The target is a Tnp1/En/Spm transposase from Mesangiospermae, and the sequence shown may be only one domain of it.

Target sequence: MGREVTISKLAFLQSRDKHVLQLEEQHTDMRSRIKHLESLVHKLIGHHESVNKNSKKKCNLLDFSGSGKIVAEGHWSSSDPVELVHFVPLGLNATRVWVDIPRVPNASLWMPTSELHCIEDAIGTTIAWPSDKVVML

Starting binder, a nanobody, with residues counted straight along the chain: QVKLEESGGGLVQAGRSLRLSCAASEHFSSFELMGWFRQAPGKERESVAVINIIGSSTSYADSVKGRFTISRDNAKKTLYLQMNSLKPEDTAVYYCAAETYSPDSKTSWGQGTQVTVSS

Computed backbone of the complex, before any changes:
Amino acid sequence: MGREVTISKLAFLQSRDKHVLQLEEQHTDMRSRIKHLESLVHKLIGHHESVNKNSKKKCNLLDFSGSGKIVAEGHWSSSDPVELVHFVPLGLNATRVWVDIPRVPNASLWMPTSELHCIEDAIGTTIAWPSDKVVML
Amino acid sequence: QVKLEESGGGLVQAGRSLRLSCAASEHFSSFELMGWFRQAPGKERESVAVINIIGSSTSYADSVKGRFTISRDNAKKTLYLQMNSLKPEDTAVYYCAAETYSPDSKTSWGQGTQVTVSS
């Protein structure tokens, strides 16, 4: 019984075991990625529900160039100058706002980052906006 | 509350290298940004290196570009700062920092680790 394992059969069994290990590693990686995405979705949903419960913080973002155009709808977060927005101090005359709905998706950000260049990029995160261009509802 | 713990600081000769580690209490999917700051005696705390968790894009202060590298290991929940070609000007307390996806989130800070670069 055990003596019937040939070199060819042993090589096949070892190859199968390696393939199983590779699939298990891929499965583990996929599970980790799914949990990561689920965590992000839960945080976005929780934020959205919290924002809906506090309608007094709703605001519109006006184009900072002075056109008067509403470029986004969002929620007021902070006006504390020492608070960080993407690791940059907010500073004076600026408001930290959470972006909910783009109205002009390609409108430029006042304070762009390497990841965030326009309103569309900022959906679901905070940005700094000129306080005089934040209109509370 | 997020807990961040830095390690790897110490005394090192100019021109040498050091690697800092920051262990996080949560999986990195909880964070939008992580980064390293430093504060030298009598100076304000300054940004050194930042990594965006989702896109893995990085940015660096001009004074450290080409010498420092930020990286992470998601499985170990650890952020790294590889510091090469160290200069006396790099002497500071180094802090790990994180920001979460929340309009009410405050920046989380570690306790800091001292790096001293001697000539």

Everything here, structures and outcomes alike, is computed rather than measured: a model predicted each complex, and each change was judged by comparing how well the predicted interfaces scored.

The first round put histidine in place of Ser29 and aspartate in place of Asn52. The binder's Ser29 had no lasting contact with the target, while its Asn52 lay against the target's Glu115. The double variant's affinity for the target was estimated to be far lower than that of the template, so the starting design stayed. The model gave no dependable placement for either new side chain. A likely reason is that aspartate brings a negative charge up to Glu115, which is negative too, but the two changes came together and histidine's share is unknown.

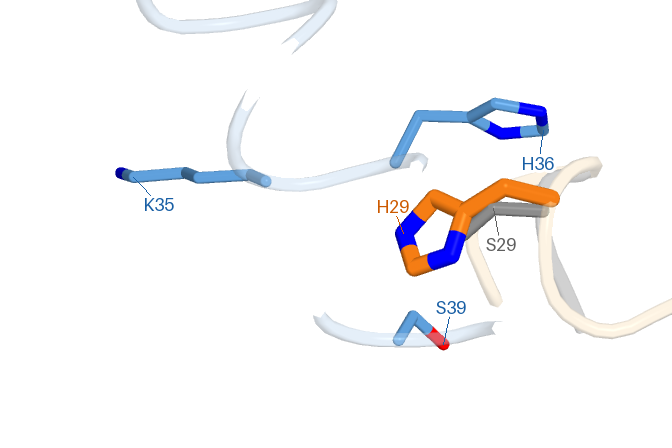
Close-up of histidine in place of Ser29, with the variant laid onto the earlier design's pose; the old side chain is gray, the new one orange, and the target's Lys35, His36 and Ser39 blue. Only one of the repeated predictions is pictured each time, with dashes for its possible hydrogen bonds; the text follows the consensus of the predictions, so the two can differ.

Next came glutamine in place of Pro103. This CDR3 proline packed against the target's Trp98, and its backbone hydrogen-bonded to the target's Ser77. Swapped into the template, the glutamine change was predicted to impair binding severely, and it was dropped. No reliable pose came back, so the new contacts can't be read. Presumably a polar, flexible side chain is a poor substitute for a compact, nonpolar one against tryptophan.

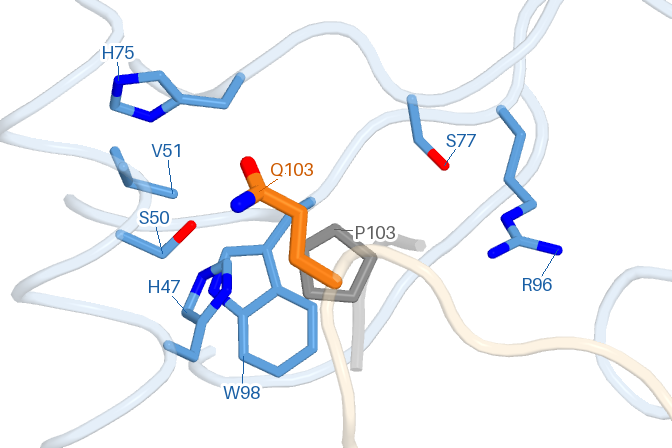
Close-up of glutamine in place of Pro103, with the variant laid onto the earlier design's pose, near the target's Ser77, Arg96 and Trp98.

The following round paired aspartate in place of Glu99 with leucine in place of Tyr101, both in CDR3. The side chain of the binder's Glu99 hydrogen-bonded to the backbone of the target's His86 and Phe87 and also packed on both residues. Tyr101 made only slight contact with the target's Lys43, Trp98 and Gly124. With both changes in, the binder was expected to show a large loss in affinity relative to the template, which therefore stood. Neither new residue was placed with any certainty. Aspartate keeps the charge but is shorter, so it may not reach His86 and Phe87 as well; this round alone can't separate that from the leucine.

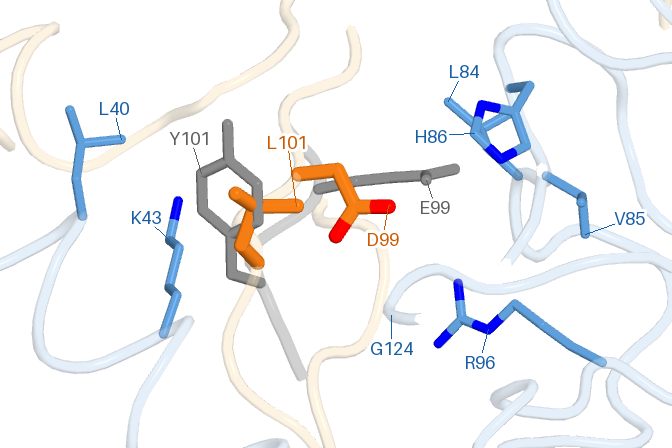
Close-up of leucine in place of Tyr101 and aspartate in place of Glu99, near the target's Lys43, His86 and Gly124.

Then isoleucine was tried in place of Ser105, a CDR3 residue whose backbone hydrogen-bonded to the target's Arg96. The isoleucine variant's affinity was estimated to be far lower than that of the template, and the change was not kept. The model could not settle on a pose. My guess is that the side chain was too bulky for a spot where a small serine had sat close to Arg96.

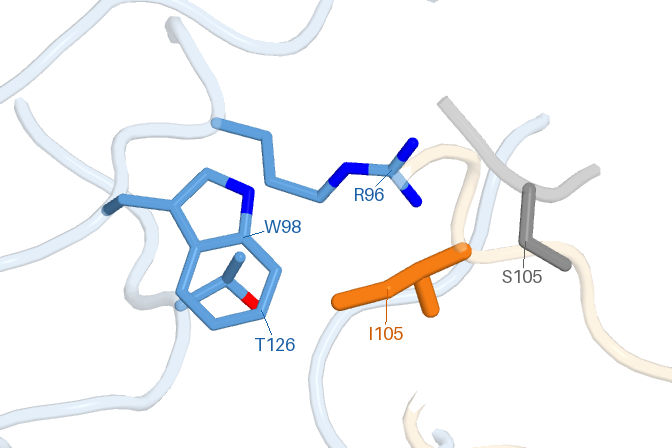
Close-up of isoleucine in place of Ser105, near the target's Arg96, Trp98 and Thr126.

Another double followed: glutamine in place of Glu32 in CDR1 and valine in place of Ala98 in CDR3. Glu32 hydrogen-bonded to the target's Thr125, and Ala98 just grazed the target's Phe87. Swapped into the template, the pair was predicted to leave binding about where it was, so the template did not change. Gln32 still hydrogen-bonded to Thr125, and Val98 touched Phe87 as lightly as alanine had. Glutamine is close to glutamate in size and still polar, which probably explains why losing the charge mattered so little.

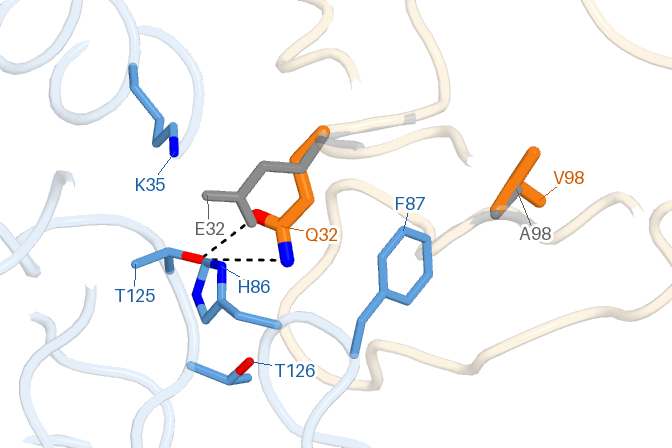
Close-up of glutamine in place of Glu32 and valine in place of Ala98, with the old binder laid onto the new pose, near the target's Phe87 and Thr125.

The next round put valine in place of Leu33 and threonine in place of Ser102. Leu33, in CDR1, packed on the target's His86 and Phe87; Ser102, in CDR3, had only minor contact with the target's Trp98 and Thr126. After these two changes, the binder was expected to show a large loss in affinity relative to the template, and neither was carried forward. The new contacts could not be read with any trust. Valine is smaller than leucine and would cover less of His86 and Phe87, which is a plausible cause, though the threonine was never tested apart from it.

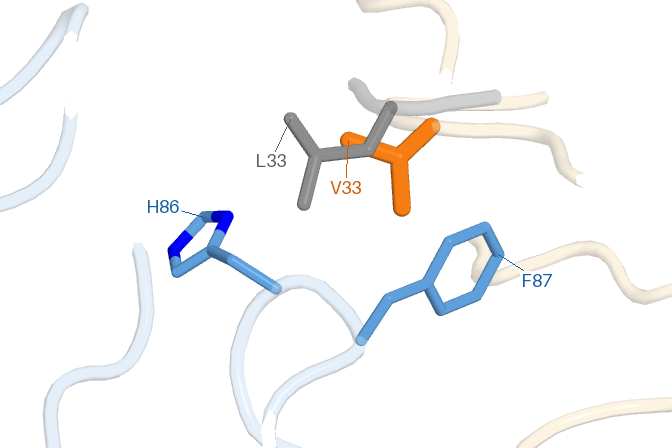
Close-up of valine in place of Leu33, near the target's His86 and Phe87.

Position 103 came up again, with alanine in place of Pro103 alongside aspartate in place of Ser30. The proline's contacts were as before, packing on the target's Trp98 and a backbone hydrogen bond to Ser77, while Ser30 in CDR1 had no stable contact. The double variant's affinity was estimated to be far lower than that of the template, which was retained. Again there was no trustworthy pose. Alanine is nonpolar like proline but smaller, so it probably offers Trp98 too little surface. Glutamine had failed here on its own, which adds to the suspicion about position 103, but the aspartate can't be cleared.

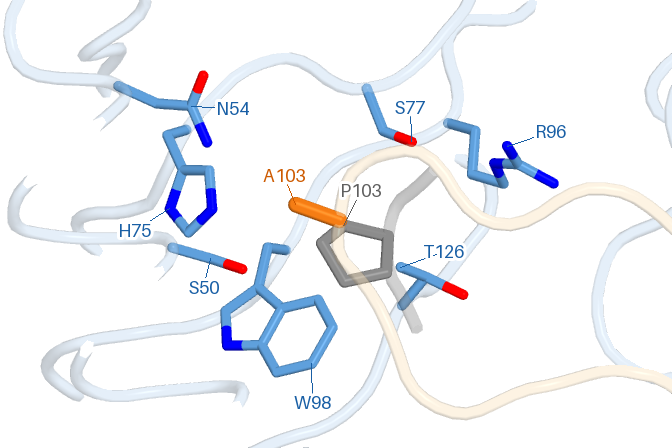
Close-up of alanine in place of Pro103, near the target's Ser77, Arg96 and Trp98.

After that, leucine went in place of Ser29 and isoleucine in place of Thr107. Ser29 still had no lasting target contact; Thr107, near the end of CDR3, packed on the target's Leu84. Swapped into the template, the pair was predicted to impair binding badly, and it was discarded. The pose was too uncertain to interpret. A greasy isoleucine next to Leu84 sounds reasonable on paper, so the contacts don't explain this one, nor do they show which change did the harm.

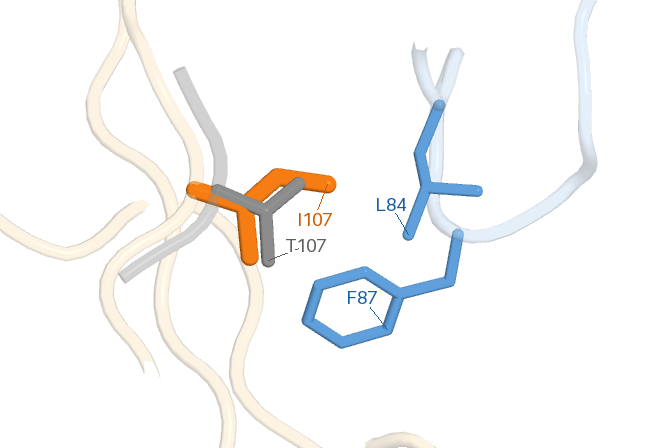
Close-up of isoleucine in place of Thr107, with the variant laid onto the earlier design's pose, near the target's Leu84 and Phe87.

A single change came next: glutamate in place of Asp104, a CDR3 residue in only passing contact with the target's Arg96. After it, the binder was expected to show rough parity in affinity with the template, so aspartate stayed. Glu104 hydrogen-bonded to the target's Asn54 instead. The longer acid can evidently find a polar partner, but that one bond did not seem to add much overall.

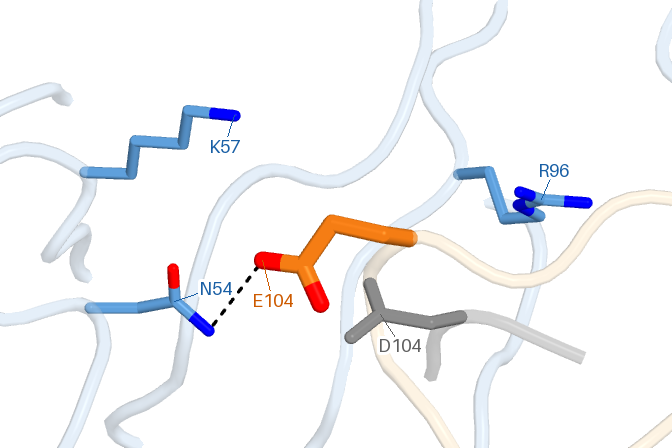
Close-up of glutamate in place of Asp104, near the target's Asn54, Lys57 and Arg96.

Position 32 then returned, this time with glycine in place of Glu32 and its hydrogen bond to the target's Thr125. The glycine variant's affinity was estimated to be far higher than that of the template, and it became the new template. Gly32 itself had no steady contact, so the Thr125 bond was gone. Elsewhere, the binder's His27 now packed on the target's His36, Asn52 hydrogen-bonded to Glu115, and Glu99 hydrogen-bonded to His86, while Trp109 gave up its packing on Leu84. Since glutamine had changed little here, removing the charge is not enough to explain the gain; removing the whole side chain may have let neighboring residues settle better.

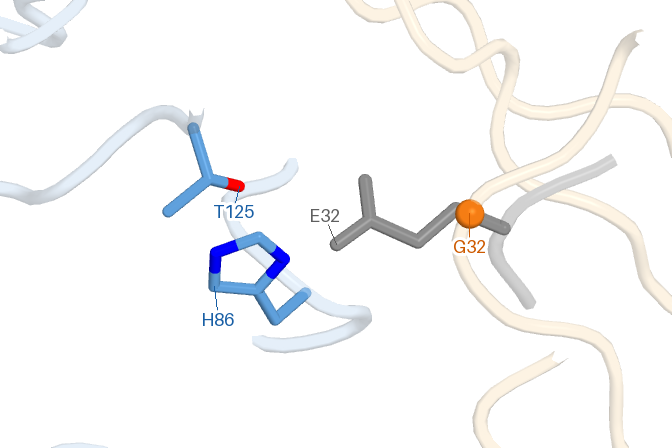
Close-up of glycine in place of Glu32, near the target's His86 and Thr125.

On that template, arginine was put in place of Gly55 in CDR2, together with leucine in place of Tyr101. Gly55 had no steady contact. Tyr101 was now more engaged than in the starting design, packing on the target's Leu44, Trp98 and Gly124 and hydrogen-bonding to the backbone of Gly124. Swapped into the template, the pair was predicted to boost binding clearly, and both changes were carried forward. Arg55 packed on the target's Glu115, an opposite charge, while Leu101 kept only light contact with Trp98 and Gly124. The arginine looks like the likelier source of the gain, but the two were not separated. Leucine at 101 had also been in the failed pair with aspartate at 99, which shifts suspicion for that loss toward the aspartate, with the caveat that the templates differed.

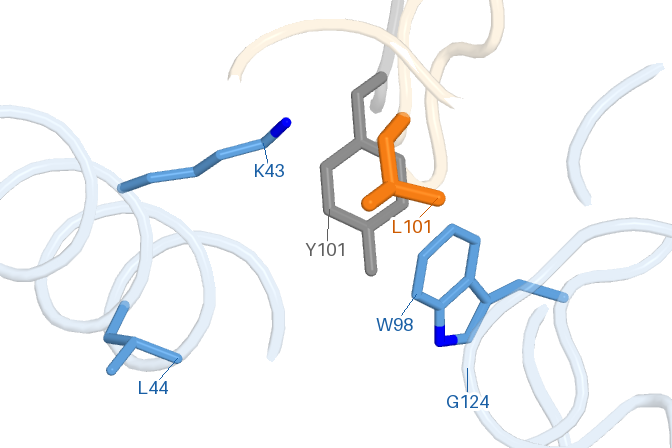
Close-up of leucine in place of Tyr101, near the target's Lys43, Leu44, Trp98 and Gly124.

The next round placed glutamate in place of Gly35, a CDR1 residue that lightly touched the target's Phe87. After this change, the binder was expected to show a large loss in affinity relative to the template, so the glycine was kept. No dependable pose emerged. A large, charged side chain next to an aromatic one, where there had been no side chain at all, is the probable trouble.

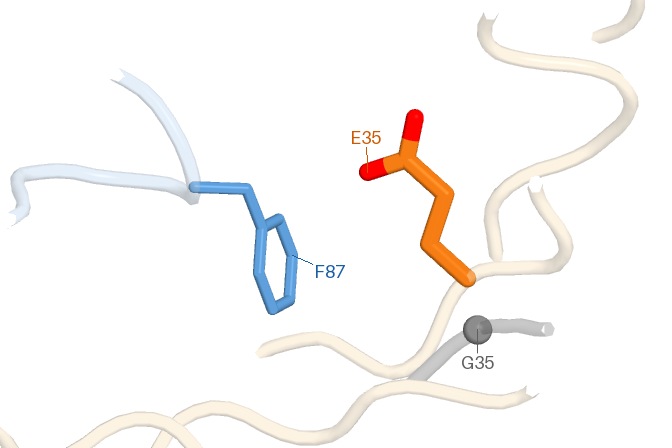
Close-up of glutamate in place of Gly35, near the target's Phe87.

Then arginine in place of Ser30 was combined with proline in place of Ser105. Ser30 now brushed the target's Lys43, and the backbone of Ser105 hydrogen-bonded to the target's Arg96. The double variant's affinity was estimated to be close to that of the template, which was left as it was. Arg30 sat near Lys43, a like charge. Pro105 lost the backbone hydrogen bond but packed on Arg96 and Thr126. Arg55 also gained a hydrogen bond to the backbone of the target's Asp121, and the binder's Asp104 formed a salt bridge with Arg96 while sitting near the like-charged Glu83. The good and bad contacts may roughly cancel. Compact proline being tolerated also fits the idea that isoleucine's bulk was the problem at 105.

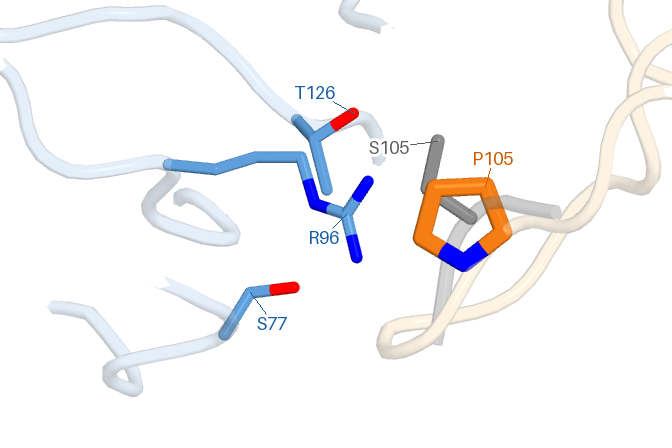
Close-up of proline in place of Ser105, near the target's Ser77, Arg96 and Thr126.

Proline in place of Ile54, in CDR2, followed. Ile54 had no steady contact with the target. Swapped into the template, the proline was predicted not to alter binding appreciably, and it was not adopted. Pro54 made no steady contact either, which fits the flat result.

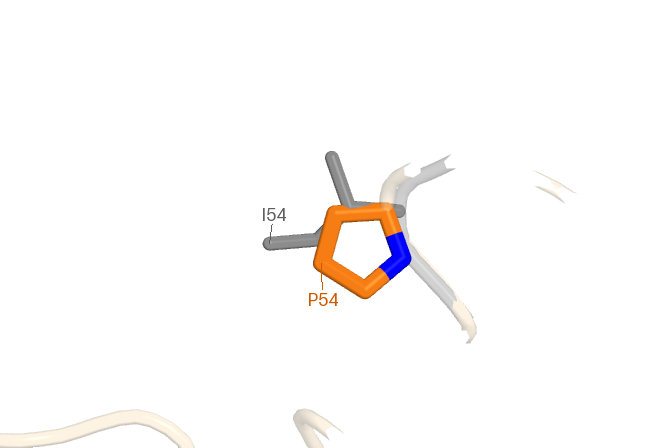
Close-up of proline in place of Ile54, with the old binder laid onto the new pose; no target residue is close enough to be drawn.

The round after that put glycine in place of Ser29, which was still without a lasting contact. After the change, the binder was expected to show near parity in affinity with the template, and the serine stayed. Gly29 touched nothing steadily, so little was lost or gained.

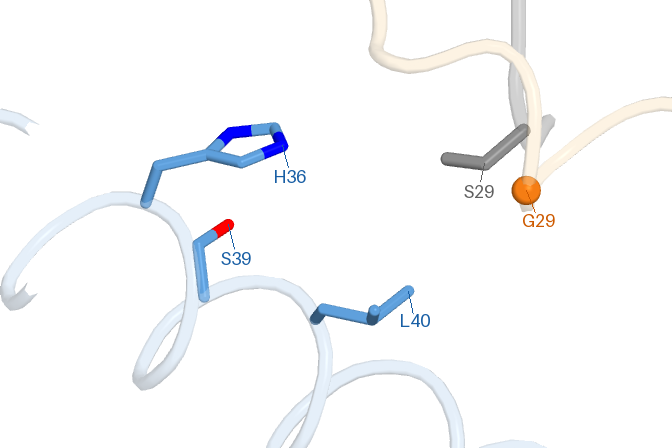
Close-up of glycine in place of Ser29, near the target's His36, Ser39 and Leu40.

That leaves the best design as the starting nanobody with glycine at 32, arginine at 55 and leucine at 101. It is predicted to bind far better than the start, though confidence in its modelled interface is only moderate.

Best design: QVKLEESGGGLVQAGRSLRLSCAASEHFSSFGLMGWFRQAPGKERESVAVINIIRSSTSYADSVKGRFTISRDNAKKTLYLQMNSLKPEDTAVYYCAAETLSPDSKTSWGQGTQVTVSS

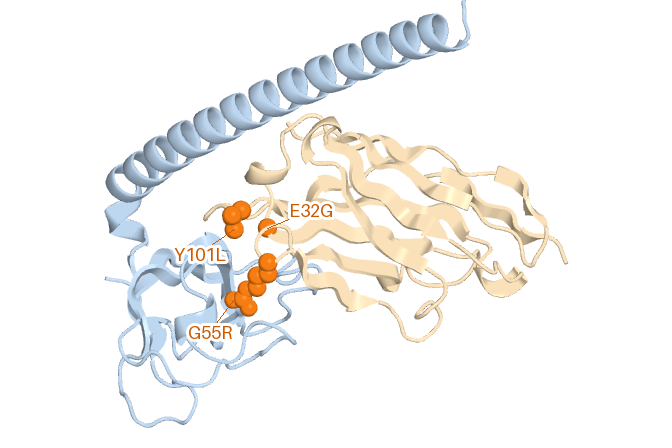
The whole final complex, with the target in pale blue, the binder in pale orange, and the side chains that differ from the start as orange spheres.

So what does this target want? The predictions favor a nonpolar patch on the binder facing the target's His86 and Phe87, built from Leu33, Phe37, Val50 and Ala97. Of these only Leu33 was tested, and trimming it to valine came with a large predicted loss, in company with another change. Keep 35 as small as glycine, and keep a full-length glutamate at 99 to hydrogen-bond around His86; the case against aspartate there is strong but shared.

Around the target's Glu115, the predictions favor neutral polar residues at 52 and 57 and probably a positive one at 55, and they caution against adding a negative charge at 52. Proline at 103 suits Trp98 and Ser77, since neither glutamine nor alanine did well there. At 105, stay compact, as serine and proline did; at 107, keep threonine until isoleucine is tried alone. Position 32 seems best with no side chain at all, while 54 tolerated proline, 29 tolerated glycine and 104 accepted either acid, so those look like poor places to seek big gains.